Scientist: Which surface of acylphosphatase does this antibody Fv cover?

The target sequence is MYRQKAVVSGHVQGVGFRYATREKARELRLGGYARNLEDGRVDVLAEGDRSAVQALIAWLDKGPPHARVAHVEVAAMEQAETSIHNEFTTG

The starting design is VH: EVQLQQSGPELVKPGASVKVSCKASGYTFTNHNIYWVKQSHGKSLEWIGYINTLTDITSYNQKFKGKATLTVDKSSSTAFMHLNSLTSEDSAVYYCARYDVLKPPFGAYWGQGTSVTVSS VL: DIVLTQSPASLAVSLGQRATISCKASQSVTWGKEVGLNWYQQKPGQPPKLLIYAASKLASAIPARFSGSGSGTDFTLNIHPVQEEDAATYYCQQRYTKVWTFGGGTKLEIK

In silico complex, binder last:
Amino acid sequence: MYRQKAVVSGHVQGVGFRYATREKARELRLGGYARNLEDGRVDVLAEGDRSAVQALIAWLDKGPPHARVAHVEVAAMEQAETSIHNEFTTG
Amino acid sequence: EVQLQQSGPELVKPGASVKVSCKASGYTFTNHNIYWVKQSHGKSLEWIGYINTLTDITSYNQKFKGKATLTVDKSSSTAFMHLNSLTSEDSAVYYCARYDVLKPPFGAYWGQGTSVTVSS
Amino acid sequence: DIVLTQSPASLAVSLGQRATISCKASQSVTWGKEVGLNWYQQKPGQPPKLLIYAASKLASAIPARFSGSGSGTDFTLNIHPVQEEDAATYYCQQRYTKVWTFGGGTKLEIK
């Protein structure tokens, strides 16, 4: 079980980004979440197979057609992120 | 403590290549992008690009495509910038950096810089 | 590329007074809630140091005498009260596009 956080900047809220991320994560059989942050960014946690997690993080750089991703920052796991996520959620 | 230790100064001839290293310590290397910045003497900073240390995906300033190549070695927690076909315009100090941008307040850590001098 | 124009190119400010530095972008660097404008301080022989992100937010361990404001294309860095250690060159930077750019810099001297 591999776990990785990423933070996505750009025109990524209100453009279907979280929904598209969830659909991609489910295709890759990943657990985790995509959440809007108060500062306009999207916070993504992905967990599952190492190569699948890396594929999701790589996909975030492009995102869905209506989003404009400026950059993707990989980030350290938060201490509170110790739980196993059986599915990928939004919100 | 987080540290980015860059390789030492380089004095090279026109047309040569150089590989600048940036060794990370004090954190998990694949948890943060590595950014590269150029600064010619007495001039402003120029963005070269960054590498996603988890996925190996790179993003380059168009000005540096073909000039700079960014890579990582995860086993040694080291990022590299390769500069080819050097000219006097490539003489500069080069910095690597990583950012803490998950939660406010944001922070940044910079390497000490690597001086590259291309002799005329 | 987005061009960032800083003014003045240099200024001298008395100890304890206010320094004001301007950065003007060739196009907006704001989208929704996110503002893609940072400020850095650089002293001779040292790497740049992040001061302000998102136009107005203090970076980790930066004293409150530094403040930033602005939106869209027009941004300001204020230093008050100016101290001797603030003698440096200051750069704005945009992170709005995938290709980040910096301003030309503003040199602050203490007179």

Colleague: It covers several beta strands, their neighboring loops and one side of a helix. The structures and binding outcomes here are computational estimates, and none has been measured. H: and L: mark the antibody's heavy and light chains, and residues without a prefix belong to the target. Numbering runs sequentially along each chain.

Scientist: The first candidate combines H:N33K and L:Y96W. How does it fare?

Colleague: The pair is predicted to be very harmful. Originally, H:Asn33 hydrogen-bonds to the Val72 backbone, while L:Tyr96 rests against Arg68 and bonds to it through its own backbone. The candidate cannot be placed reliably on the target, so neither change can be singled out. The starting design remains the parent, the best so far, on which the next candidate is built.

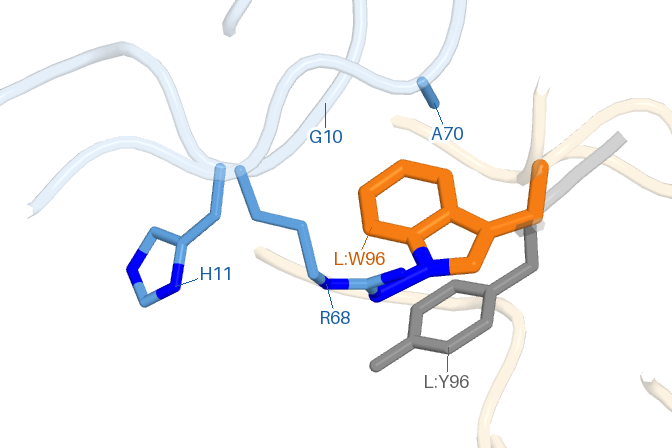
L:Y96W is shown with the old side chain in gray, the new one in orange, and target Gly10, His11, Arg68 and Ala70 in blue. The close-ups each come from a single predicted structure, whose polar contacts are dashed; the text follows the consensus of the predictions, so the two can differ.

Scientist: What about H:T55F, in CDR-H2?

Colleague: Predicted affinity is higher, and this becomes the parent. Threonine lies against Ile57 and Ala58 on the helix, whereas phenylalanine reaches Tyr2, Gln4, Arg50, Val53 and Gln54 and adds a backbone hydrogen bond to Gln54. The ring's broader coverage plausibly explains the gain.

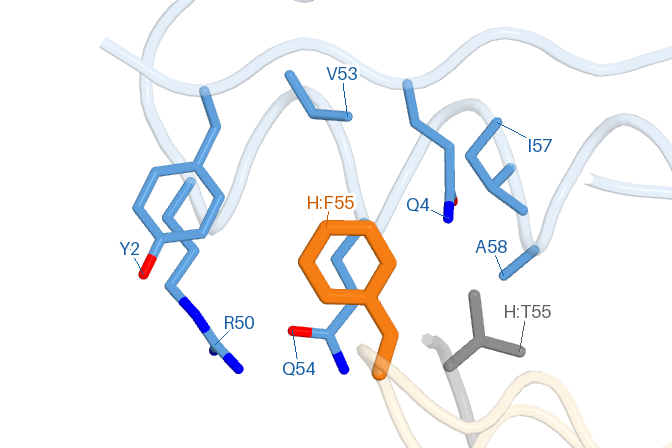
H:T55F appears with target Tyr2, Gln4, Arg50, Val53 and Gln54.

Scientist: And H:N33D, in CDR-H1?

Colleague: The predicted effect is strongly negative, so the parent stays. Asparagine's hydrogen bond to the Val72 backbone disappears, and aspartate only grazes that strand. H:Tyr50 loses its bond to Val72 too. Aspartate has nearly the same shape but lacks the amide hydrogens that the backbone here probably needs.

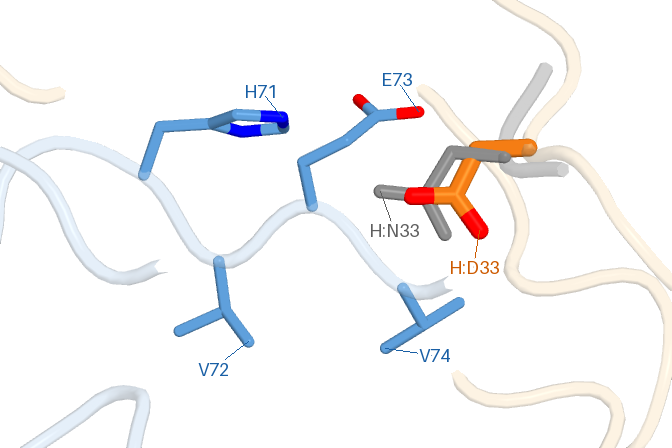
H:N33D is drawn beside target His71, Val72, Glu73 and Val74.

Scientist: What does H:I57L do?

Colleague: It is predicted to be harmless, but brings no gain and is not kept. Both side chains sit against the target's Ile57 and Ala58, suggesting that this helix patch accepts either branching pattern at this size.

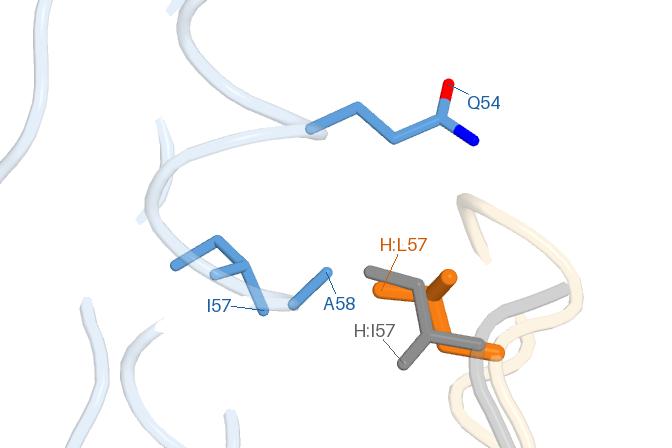
H:I57L is shown near target Gln54, Ile57 and Ala58.

Scientist: How about H:L54V together with H:F106R?

Colleague: The pair is computed to be favorable, and both changes carry forward. H:Leu54 only brushes Gln4 and Arg50 in the parent, while the smaller valine settles against Gln4. In CDR-H3, H:Phe106 lies against Arg41, and its replacement puts two positive charges close together, which does not explain a gain. Elsewhere, H:Asn33 adds a hydrogen bond to the Val74 backbone. The overall fit may improve, but neither change can take the credit alone.

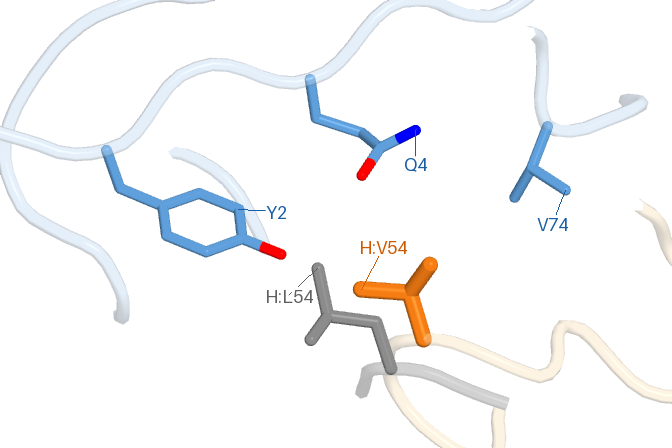
H:L54V appears with target Tyr2, Gln4 and Val74.

Scientist: What happens with L:K98L, in CDR-L3?

Colleague: Predicted affinity is much lower, and the change is dropped. Lysine forms a salt bridge with Asp61 and hydrogen-bonds to the backbones of Asp61 and Val69. Leucine can do neither, and its contact with His71 seems a poor substitute.

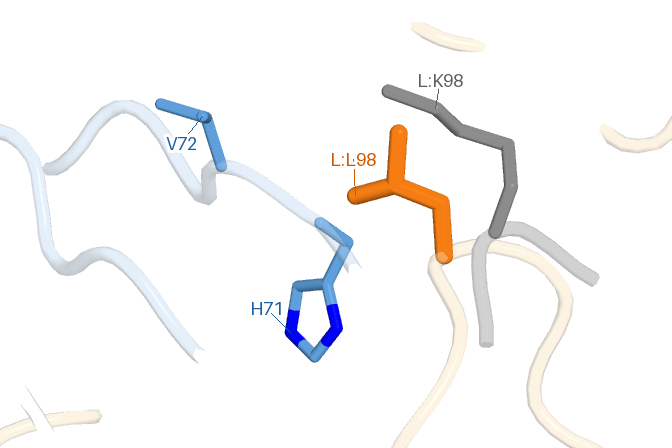
L:K98L is shown by target His71 and Val72, with the old binder laid onto the new pose.

Scientist: And H:F55K?

Colleague: That is computed to be very unfavorable, so phenylalanine stays. The ring touches Tyr2, Arg50, Val53, Gln54 and Ile57, whereas lysine hardly reaches Gln54. Lost packing is the likely cost, perhaps compounded by bringing a positive charge toward Arg50.

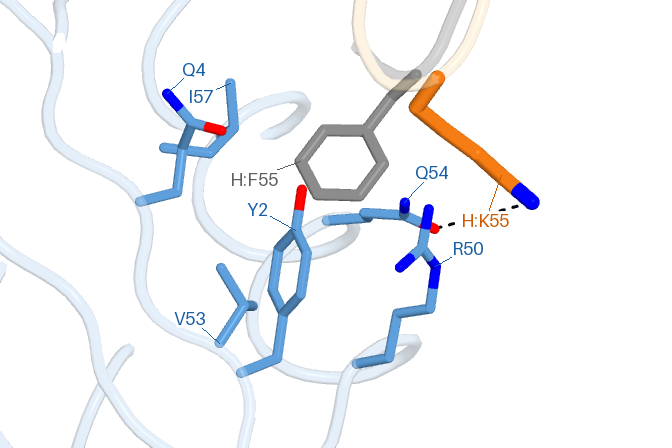
H:F55K is drawn with target Tyr2, Arg50, Val53, Gln54 and Ile57.

Scientist: Suppose H:N33K comes with H:Y35V?

Colleague: The predicted effect is strongly negative, and neither is kept. Lysine gains a salt bridge with Glu73 but gives up asparagine's bonds to the Val72 and Val74 backbones. Valine loses tyrosine's hydrogen bond to Glu73 and finds no lasting contact, while H:Tyr50 lets go of His71 and Val72. One new charge pair apparently cannot replace this network.

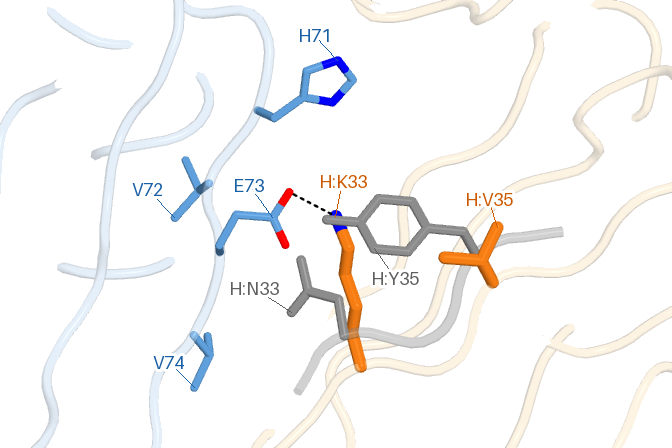
H:N33K and H:Y35V appear beside target His71, Val72, Glu73 and Val74.

Scientist: How does L:K98I compare with the parent?

Colleague: It is predicted to be harmful, so lysine remains. The salt bridge to Asp61 and both backbone bonds go, and isoleucine merely skims Val69 and Ala70. Two hydrophobic replacements now suggest that lysine's charged tip matters in this pose.

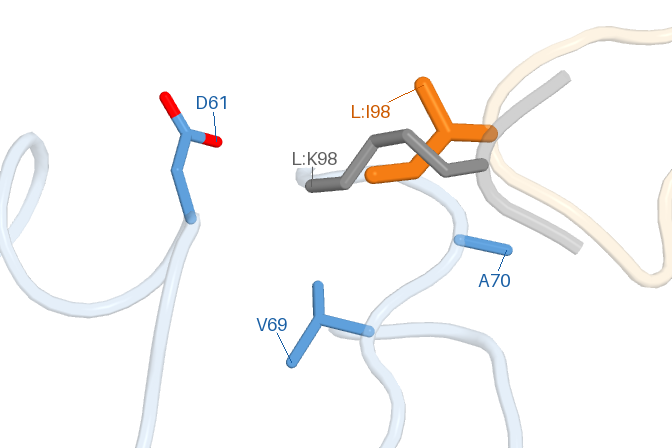
L:K98I is shown with target Asp61, Val69 and Ala70.

Scientist: What about H:N52G, in CDR-H2?

Colleague: Predicted affinity is about the same, and the parent is retained. Asparagine rests against Val74, which glycine scarcely touches, so that side-chain contact seems to contribute little.

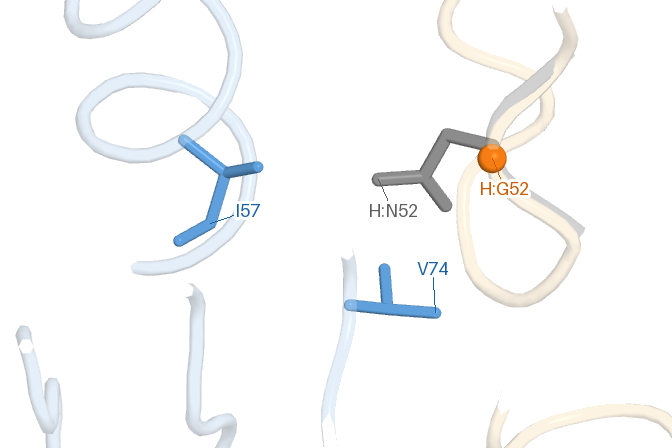
H:N52G is drawn near target Ile57 and Val74.

Scientist: And H:I57V?

Colleague: It is computed to be unfavorable and is set aside. Valine keeps the contact with Ala58 but loses the target's Ile57. Since leucine keeps both and is tolerated, the position probably needs the reach of that extra carbon.

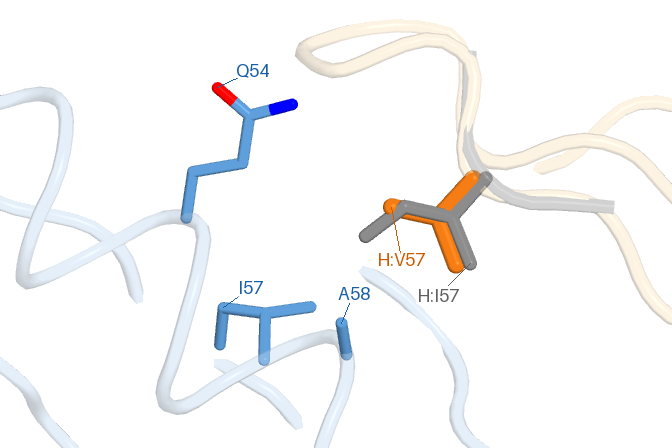
H:I57V appears with target Gln54, Ile57 and Ala58.

Scientist: What does H:F55T do?

Colleague: The predicted effect is positive, making this the new parent. Threonine trades the ring's broad contacts for Ile57 and Ala58, and the pose shifts. H:Asn31 gains a backbone-to-backbone hydrogen bond with Ala75, and H:Tyr50 bonds to His71. This reverses a change earlier predicted to be helpful, but H:Val54 and H:Arg106 are now present, so the preference may depend on the surrounding residues and pose.

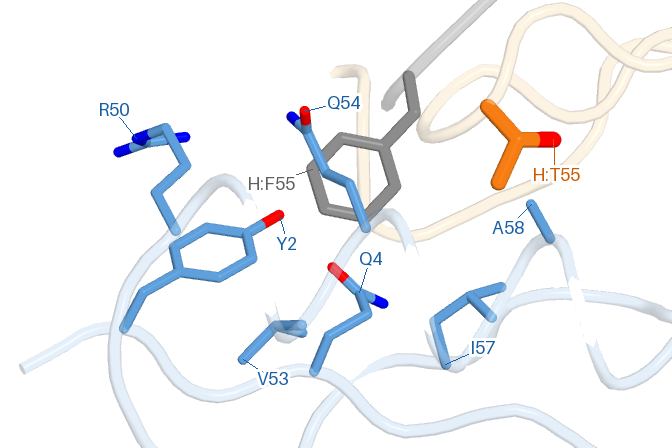
H:F55T is shown among target Tyr2, Arg50, Gln54, Ile57 and Ala58.

Scientist: How does H:S59R fare?

Colleague: Its predicted effect is neutral, and it is not adopted. Serine hardly touches His71, while arginine forms a salt bridge with Asp61, bonds to the Asp61 and Ala70 backbones, and lies against Ala70. The contacts do not explain why no gain follows.

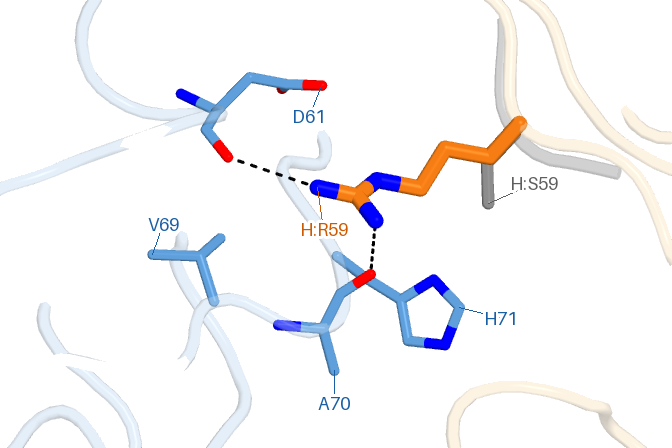
H:S59R is drawn with target Asp61, Val69, Ala70 and His71.

Scientist: What about H:V54L with H:K103R?

Colleague: Predicted affinity is far lower, so the parent stands. Leucine adds Tyr2 and Ile57 to valine's contacts with Gln4, Gln54 and Val74. In CDR-H3, arginine forms a salt bridge with Glu78 where lysine has no stable partner. These added contacts do not account for the loss. Crowding by leucine is possible, but neither change is isolated.

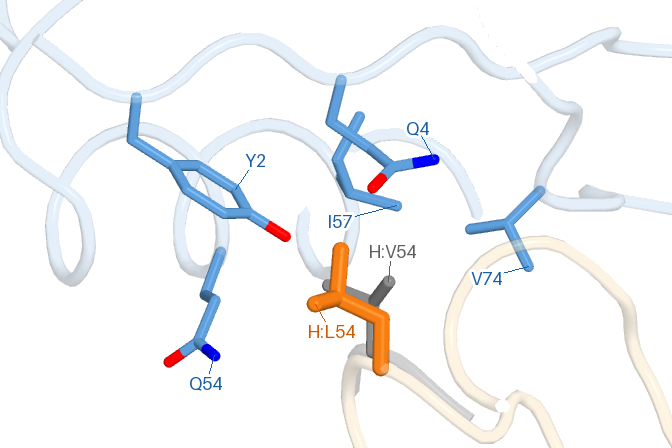
H:V54L appears with target Tyr2, Gln4, Gln54, Ile57 and Val74.

Scientist: And H:L102K with L:Y96W?

Colleague: Together they are predicted to be very harmful, and both are dropped. H:Leu102 lies against Lys5, Val7 and Ala75. Lysine keeps the latter two and gains salt bridges with Asp43 and Glu78, but brings its charge close to Lys5. L:Trp96 touches Gly10, where tyrosine has no lasting contact, and H:Tyr50 loses its bonds to His71 and Val72. Repulsion and those lost bonds may outweigh the gains, though either change could be responsible.

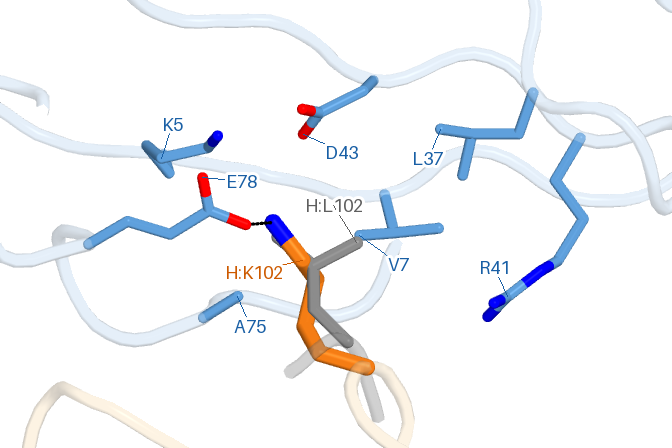
H:L102K is shown with target Lys5, Val7, Asp43, Ala75 and Glu78.

Scientist: Which design comes out best overall?

Colleague: It is the parent produced by H:F55T. It differs from the start only by H:L54V and H:F106R, yet its predicted affinity is much higher, and its interface is modelled with confidence.

Its sequence is VH: EVQLQQSGPELVKPGASVKVSCKASGYTFTNHNIYWVKQSHGKSLEWIGYINTVTDITSYNQKFKGKATLTVDKSSSTAFMHLNSLTSEDSAVYYCARYDVLKPPRGAYWGQGTSVTVSS VL: DIVLTQSPASLAVSLGQRATISCKASQSVTWGKEVGLNWYQQKPGQPPKLLIYAASKLASAIPARFSGSGSGTDFTLNIHPVQEEDAATYYCQQRYTKVWTFGGGTKLEIK

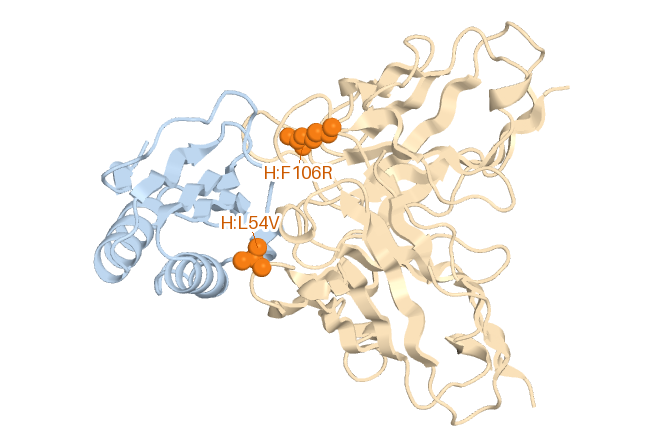
The whole final complex shows the target in pale blue and the binder in pale orange, with side chains that differ from the start as orange spheres.

Scientist: So what does this target want from a binder?

Colleague: The predictions favor hydrogen bonds along the strand from His71 to Val74. H:Asn33 supplies a neutral amide for the backbone, H:Tyr35 bonds to Glu73, and H:Tyr50 and L:Trp100 engage His71. Toward the helix, they favor isoleucine or leucine at H:57, and compact H:Val54 and H:Thr55 in combination with H:Arg106. Lysine at L:98 is preferred to hydrophobic replacements, although that comparison precedes the pose shift, and in the final design it makes only a backbone hydrogen bond to His71.

They argue against either charge at H:33, lysine at H:55 and shortening H:57 to valine. More tentatively, because the evidence comes from paired changes, they favor keeping H:Tyr35, H:Leu102 and L:Tyr96. Avoid trading the strand's hydrogen bonds for new salt bridges, since the candidates that do so have much lower predicted affinity.